# A nanobody interface on a cofactor biosynthesis domain

The target is a dinitrogenase iron-molybdenum cofactor biosynthesis domain-containing protein from Desulfonauticaceae, possibly represented here by a single domain. The site spans a helix, the strands beside it and the adjoining loops.

Target sequence: MTKVLIPILGKEVAPRFDLALEVFIVEFDSKWKVVSSKNVILPESSGEEMCSLILKENVDIVLTNGIEDEYYNYLKWKKVKVIDNVMDNIENALAFLIREERRYE

Starting nanobody: DVQLVESGGGLVQPGGSLRLSCAASGDTFYLNSMGWYRQAPGKQRELVATITVQGKINYADSVKGRFTISRDNAKNTVYLQMNSLRPEDTAVYYCNAKGILASSSGNQYWGQGTLVTVSS

Modelled complex:
């Protein structure tokens, strides 16, 4: 099981990790099939609250666009993989991740 | 972006069968829920069948037991097998793809439609 979180704005990966008010969380099985997904709306934007949510949800991988080093390094320290500078819609971002992860199977 | 092209429509007698196909472009097909909708002249577009990314299927009551939706992710194609066709099934049938976001803000794509006419 692999859990992926994406800060979102509309149909796209949010421009800034710390300013996003909504996240998409999707869980994949070992064959990279979708098991479940949900949207979570944050009451206010905060990089600290986003990091707390990521840990609370046991997220394995974050797909994001802009992220300040403070949050990037914190998540890395917590063993969360961060893929930044993702400028795409959600489906394209996920397809890219899955293609890259499947190269090593 | 996903582009959708329907095929398989035509004229068929009541009680007959047709199989519609919807070919999708791109490499994100498997991350979309797929559906078939139809619109008869002078009526609103209505849901016929959906199949989610996880494979969960839903049918409109009017077609249950007669129509079967399926998908083939390897071929980027969704199908609608229509059996026991009736004149009231006459409509333009549209393929629909909805991105993995379940909200109205998610991506949604439509094909151009394929005409099904059921007439004796």
């Amino acid at each position: 099981m692999t859990k992926v979180l994406i800060p979102i704005l509309g149909k796209e990966v949010a421009p800034r990790f710390d300013l996003a008010l909504e996240v998409f969380i999707v869980e994949f099985d070992s064959k990279w099939k979708v098991v479940s997904s949900k949207n979570v709306i944050l009451p206010e934007s905060s990089g600290e609250e986003m990091c707390s949510l990521i840990l609370k949800e046991n997220v394995d991988i974050v797909l994001t666009n802009g992220i300040e080093d403070e949050y990037y390094n914190y998540l890395k320290w917590k063993k969360v993989k961060v893929i930044d500078n993702v400028m795409d819609n959600i489906e394209n971002a996920l397809a890219f991740l899955i293609r890259e992860e499947r190269r090593y199977e | 972006d996903v582009q959708l092209v329907e095929s398989g429509g035509g004229l068929v007698q009541p009680g007959g069968s047709l199989r519609l196909s919807c070919a999708a472009s791109g490499d994100t097909f498997y991350l979309n829920s797929m559906g078939w909708y139809r619109q008869a002249p002078g009526k609103q577009r209505e849901l016929v069948a959906t199949i989610t990314v996880q494979g969960k299927i839903n049918y409109a009551d009017s077609v249950k037991g007669r129509f079967t939706i399926s998908r083939d992710n390897a071929k980027n194609t969704v199908y609608l097998q229509m059996n026991s066709l009736r004149p009231e099934d006459t409509a333009v049938y549209y393929c629909n793809a909805k991105g993995i976001l379940a909200s109205s803000s998610g991506n949604q794509y439509w094909g151009q439609g394929t005409l099904v006419t059921v007439s004796s």

All structures and binding effects described here come from computation rather than experiment. Numbering runs sequentially along each chain, without an antibody scheme. Target residues are marked as such; all others belong to the nanobody. Each mutant is built from and compared with the parent, the best design so far.

At the outset, CDR1 lies against the target helix, CDR2 meets target V34, and CDR3 reaches target K11, F24 and the start of the helix.

## CDR2 and target residues 33–37

The first mutant combines G55D in CDR2 with Q108E in CDR3, where neither original residue makes a steady contact. The pair is predicted to improve binding and is carried forward. D55 forms a salt bridge with target K33, and Q54 gains a hydrogen bond to the backbone of target V35. Since E108 makes no lasting contact, the bridge is the likelier explanation.

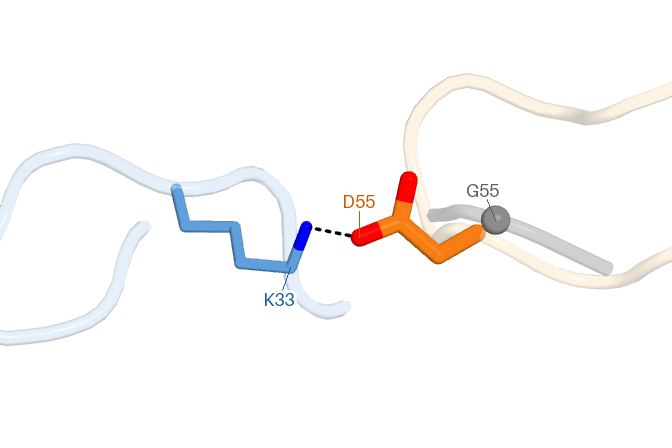
G55D near target K33, with the old side chain gray, the new one orange and target residues blue, as in all close-ups. Each close-up shows one of several predicted models, with close polar atoms joined by dashes; some don't hold up in repeat predictions, and the text doesn't count them.

V53P replaces a valine that rests against target V34. Predicted binding is essentially unchanged, and the parent stays. Proline keeps that contact, while L31 gains target F28 and Q54 loses its hydrogen bond, changes that may offset each other.

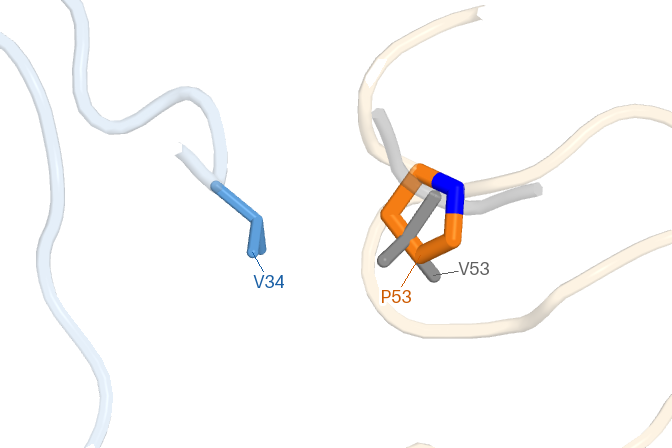
V53P beside target V34.

The next mutant combines V53P with Q54E and A102K. V53 touches target V34, Q54 touches target V34 and V35 and bonds to the latter's backbone, and A102 has no steady partner. This is a better predicted binder and becomes the parent. The P53 backbone now hydrogen-bonds to target K33, E54 retains the packing, and K102 grazes target S37 and N39. Proline alone was neutral, so the gain presumably involves one or both new charges.

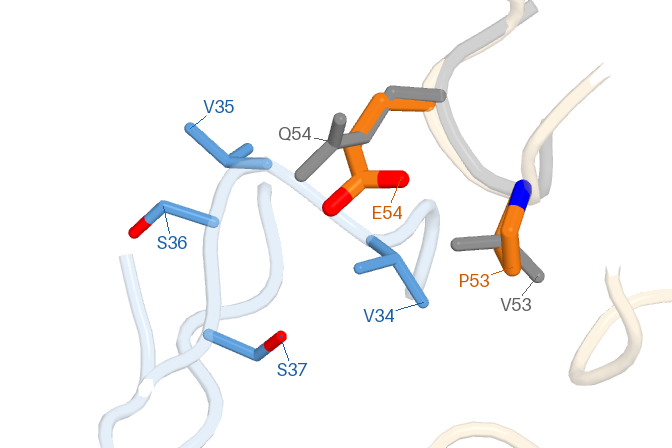
Q54E and V53P with target V34, V35, S36 and S37.

D55Q changes the salt-bridge partner of target K33, while S104R changes a CDR3 residue without steady contacts. The mutant is predicted to bind much more weakly and is discarded. Neither new residue engages the target, and P53 also loses its bond to target K33. Neutral glutamine cannot supply a charge pair, a likely cause, although R104 may contribute.

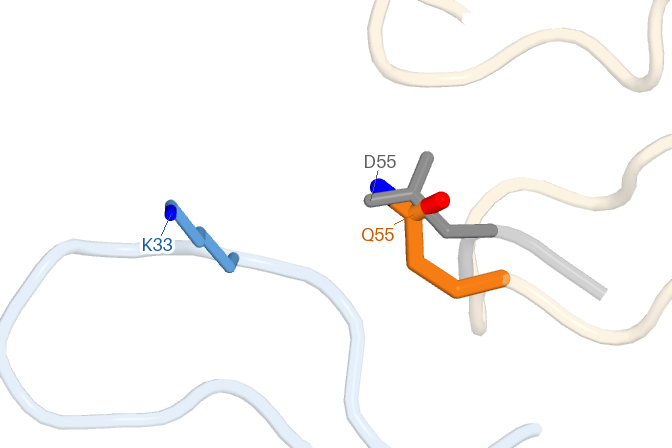
D55Q near target K33.

## The CDR3 face and target E91

L101F enlarges a leucine touching target K11, F24 and I90; the accompanying S103D replaces a serine with no steady contact. Together they are predicted to impair binding severely. F101 reaches target I8, F24, N39 and I90, D103 brushes target N39, and I100 loses target L94. The ring may displace its neighbour, or the added charge may be unwelcome.

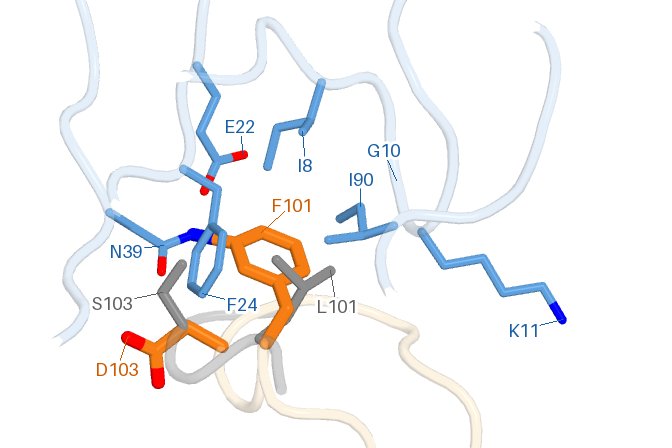
L101F and S103D among target I8, K11, F24, N39 and I90.

N32L alters a CDR1 residue that only grazes target E91. It is predicted to strengthen binding and is kept. Leucine's contact is just as marginal, so the contacts do not explain the gain.

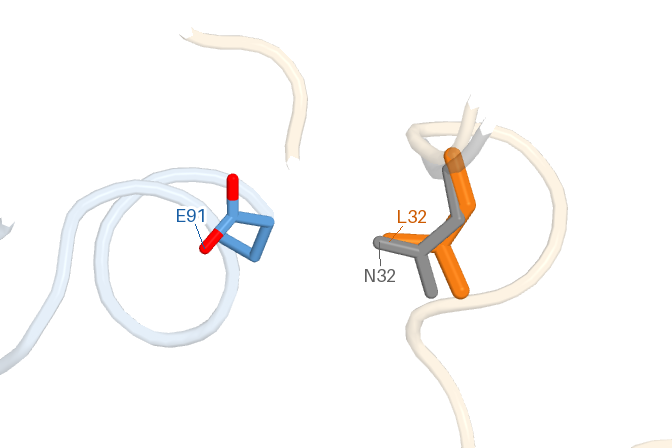
N32L near target E91.

G99M, K102R and S105D come together in CDR3. In the parent, G99 skims target E91, K102 rests on target S37, and S105 brushes target G10 and K11. By the model, this mutant is far less likely to bind. It has no reliable placement on the target, so its contacts cannot be read. Methionine might disrupt a loop shape that needs glycine, but no substitution is isolated.

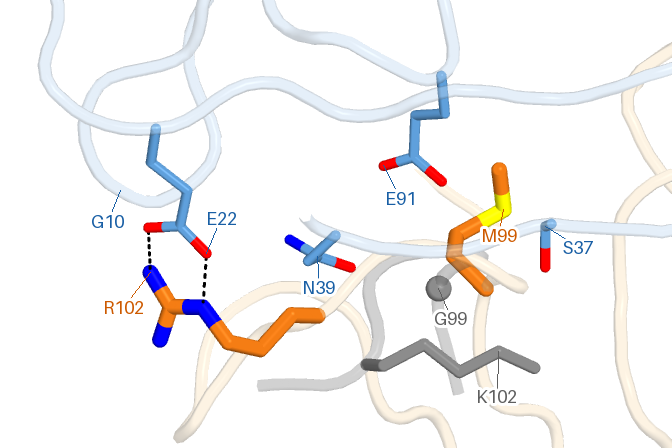
K102R and G99M with target G10, E22, S37, N39 and E91.

## CDR1 and the target helix

T28R and Y30Q replace residues lying against target E91 and I98, respectively. The result is a poorer predicted binder, and the parent stands. R28 hydrogen-bonds to target N92, and Q30 to the backbone of target W32. However, L31 loses target E91 and A95, and I100 loses target L94, suggesting that the new bonds cost more in packing than they return.

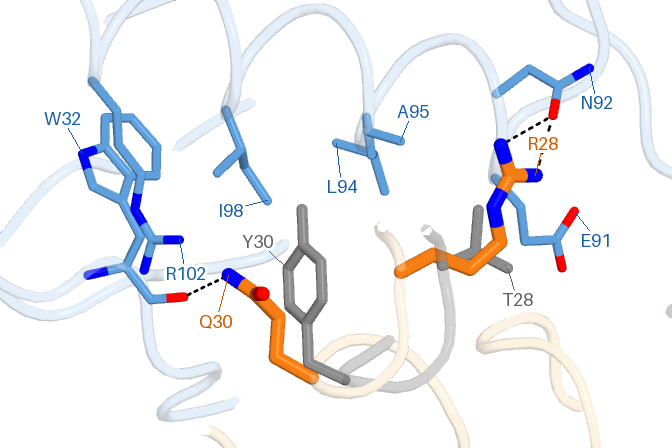
Y30Q and T28R with target W32, E91, N92, L94, A95 and I98.

D27G removes an aspartate that, in this parent, forms a salt bridge with target R99. It is predicted to weaken binding greatly and is rejected. Glycine makes no steady contact, T28 and L31 lose target E91, and L31 also loses target L94. The bridge probably holds CDR1 against the helix.

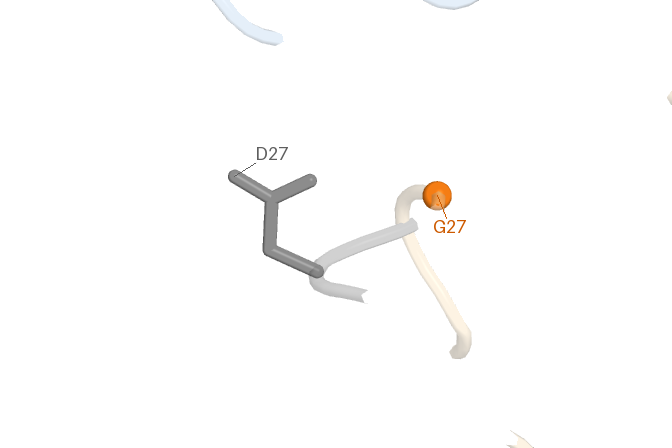
D27G with the old binder laid onto the new pose and no target residue close enough to draw.

## The target strands and neighbouring loops

E54W puts a large aromatic in place of a glutamate lying along target V34, V35 and S36. Predicted binding weakens sharply. Tryptophan keeps only target V34, and L31 loses target L94. This stretch seems to suit a slender polar side chain, as both glutamine and glutamate cover more of it.

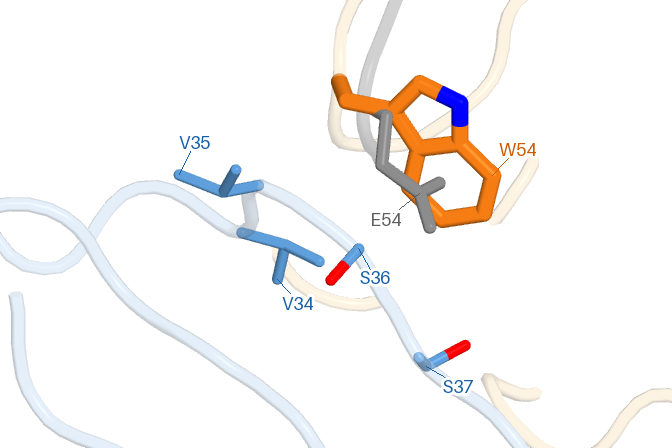
E54W alongside target V34, V35, S36 and S37.

I100Y changes an isoleucine that nestles against target F24, E91 and L94 and bonds to target E91 through its backbone. The substitution is predicted to impair binding, so isoleucine stays. Tyrosine keeps the bond and target F24 but shifts toward target S37 and I90, leaving target L94, while L101 loses target F24. The ring is probably the wrong shape for this hydrophobic patch.

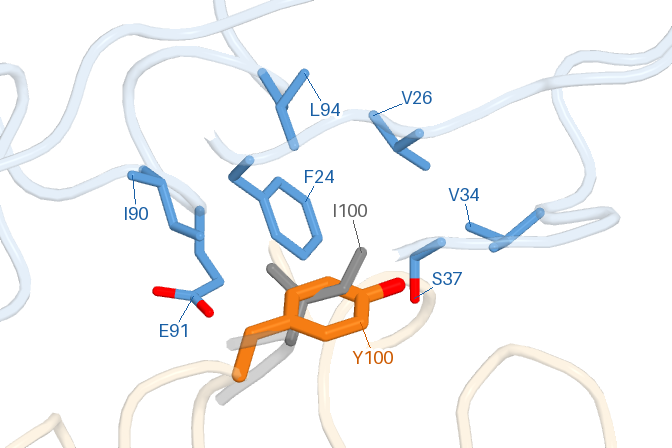
I100Y among target F24, S37, I90, E91 and L94.

Y30G removes the ring touching target I98, and L101Q replaces a leucine now contacting target I8, K11, F24 and I90. This mutant is predicted to bind more tightly and becomes the parent. G30 merely grazes target V34. Q101 still lies against target F24 and I90, and adds hydrogen bonds to target N39 and the backbone of target G10. Its amide plausibly satisfies the polar rim of the patch, though Y30G may share the credit.

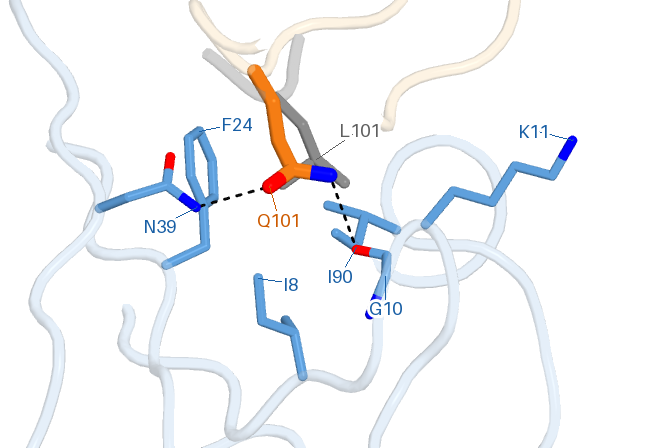
L101Q among target I8, G10, K11, F24, N39 and I90.

## Across the three CDRs

L31I and P53Y are tested together. L31 contacts target F28, E91, L94 and A95, while P53 touches target V34 and bonds to target K33. The mutant is a far poorer predicted binder. I31 loses target F28 and A95, and Y53 loses the bond. E54 leaves target V34 and V35, and K102 gives up the parent's hydrogen bond to target S37. Either isoleucine's earlier branching or tyrosine's bulk could spoil the fit.

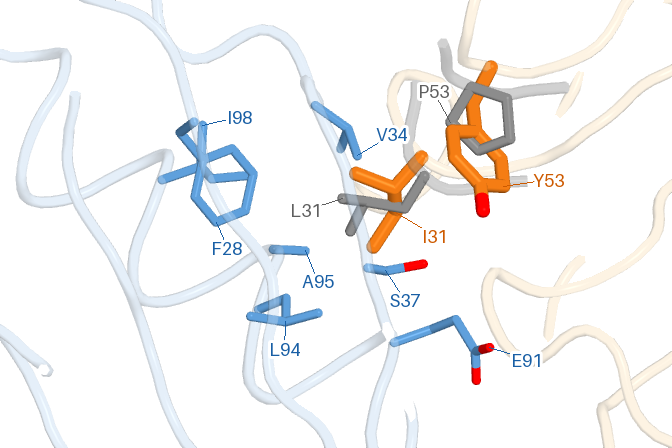
L31I and P53Y with target F28, V34, E91, L94 and A95.

D27S replaces the partner of target R99, and P53G removes the ring against target V34. The pair is predicted to weaken binding markedly. S27 only skims target A95 and R99, G53 keeps its backbone bond but loses the packing, and K102 loses its bond. As with D27G, the missing salt bridge is a likely cause, perhaps compounded by a floppier CDR2.

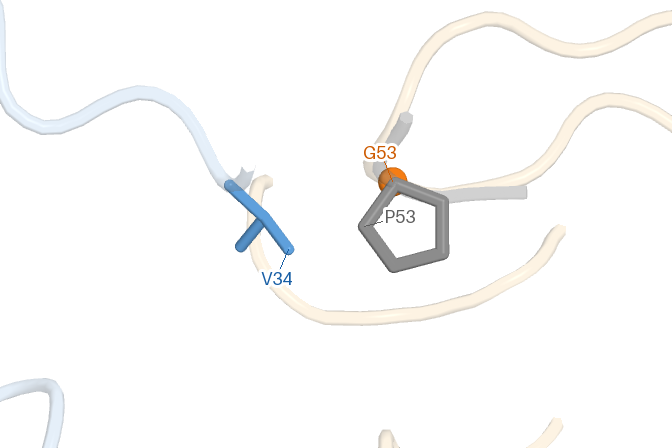
P53G beside target V34.

P53V, E54Q and Q101L restore starting residues. The parent's P53 bonds to target K33, E54 lies on target V34 and V35, and Q101 bonds to target G10 and N39. The model makes this mutant much less likely to bind. Q54 regains its bond to target V35, but those from positions 53, 101 and 102 disappear. Their combined loss probably outweighs that recovery.

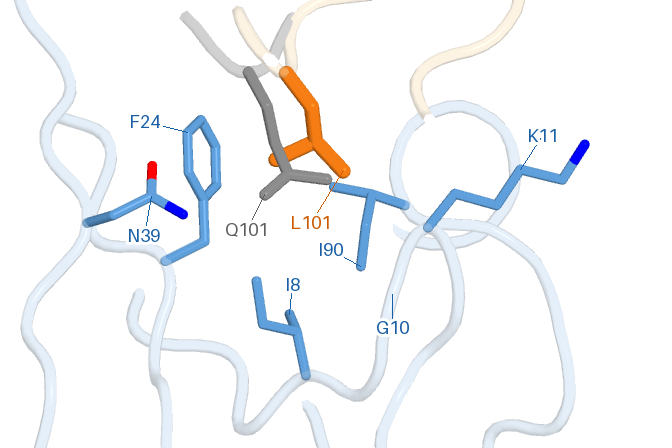
Q101L with target I8, G10, K11, F24, N39 and I90.

L31V shortens the leucine spanning target F28 and the helix, Q101A removes the amide bonded to target G10 and N39, and S105Q lengthens a residue grazing target G10 and K11. The mutant is predicted to bind more weakly and is set aside. V31 loses target F28 and A95, A101 keeps only its packing, and Q105 remains peripheral. Both shortened side chains may contribute, despite a new bond from E54 to target S37.

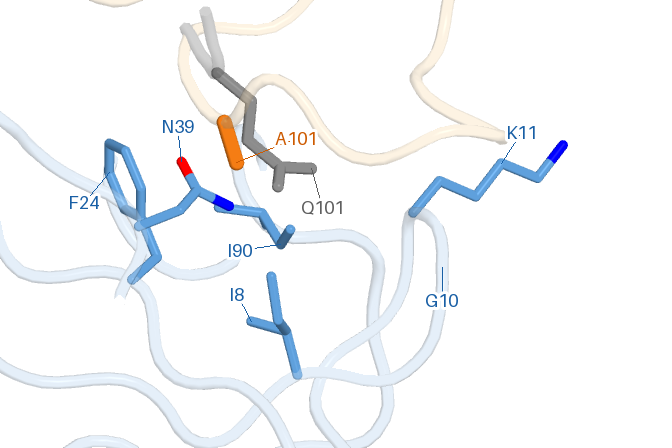
Q101A among target G10, F24, N39 and I90.

D55G and Q101L replace the residues that pair with target K33 and with target G10 and N39, respectively. They are predicted to impair binding greatly. L101 settles against target I8, K11, F24 and I90 without hydrogen bonds, and both G55 and P53 lose their links to target K33. Nonpolar contact apparently cannot compensate for these combined losses.

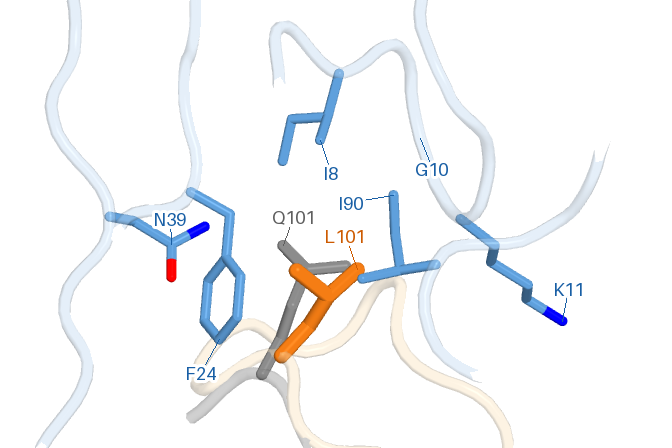
Q101L beside target G10, K11, F24, N39 and I90.

## Position 100 and the patch around target F24

I100N puts a small amide where isoleucine contacts target F24, E91 and L94. It gives a much poorer predicted binder. N100 abandons those contacts, including the backbone bond, and hydrogen-bonds to target S37 instead. Q101 and K102 lose their own bonds, suggesting that isoleucine positions the whole loop.

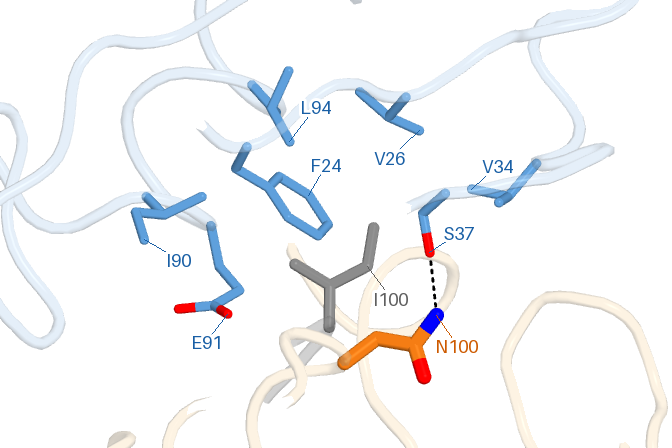
I100N among target F24, S37, E91 and L94.

I100R places a long, positive side chain against the same residues. Binding is predicted to be far weaker, and the parent is retained. R100 keeps target F24 and the backbone bond and adds a bond to target S37, but loses target L94. Q101 loses its hydrogen bonds, and R71 comes close to the like-charged target K33. Tyrosine, asparagine and arginine all turn toward target S37 and away from target L94, which may explain their shared effect.

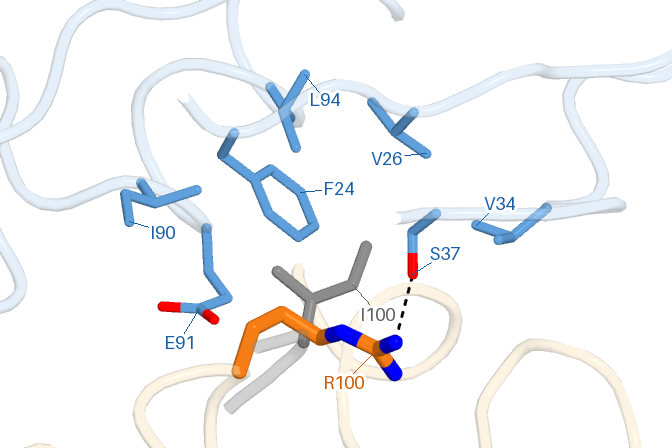
I100R among target F24, S37, E91 and L94.

## What the target favors

The best design carries Y30G, N32L, V53P, Q54E, G55D, L101Q, A102K and Q108E. It is a far better predicted binder than the start, and its interface is modelled with confidence.

Final nanobody: DVQLVESGGGLVQPGGSLRLSCAASGDTFGLLSMGWYRQAPGKQRELVATITPEDKINYADSVKGRFTISRDNAKNTVYLQMNSLRPEDTAVYYCNAKGIQKSSSGNEYWGQGTLVTVSS

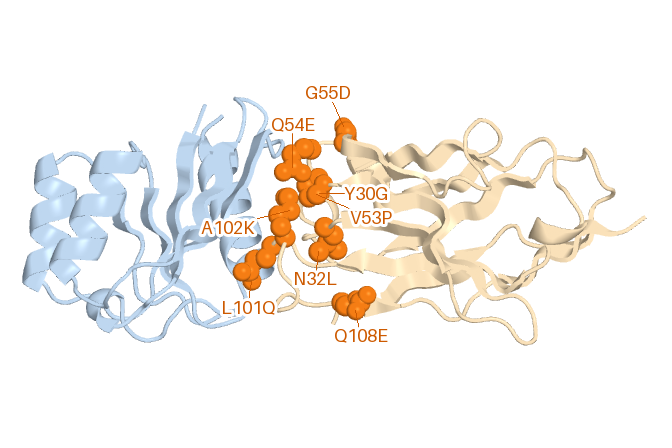
The final complex, with the target pale blue, the nanobody pale orange and side chains that differ from the start as orange spheres.

The predictions favor a hydrophobic core flanked by charge pairs. I100 covers target F24 and L94, and L31 spans target F28, L94 and A95. Acidic residues at 27 and 55 meet target R99 and K33. Single substitutions support D27, E54 and I100 most directly, and also L32, for reasons that remain unclear.

Around this core, the model favors compact proline at 53 and slender glutamate at 54 along target V34 and V35. Glutamine at 101 combines packing with bonds to target G10 and N39, K102 bonds to target S37, and N107 and the backbone of I100 bond to target E91.

The predictions argue against removing either acidic anchor, placing tryptophan at 54, or putting aromatic, polar or charged residues at 100. Combined substitutions also caution against isoleucine or valine at 31 and phenylalanine at 101. New hydrogen bonds are favored when they leave the core packing intact.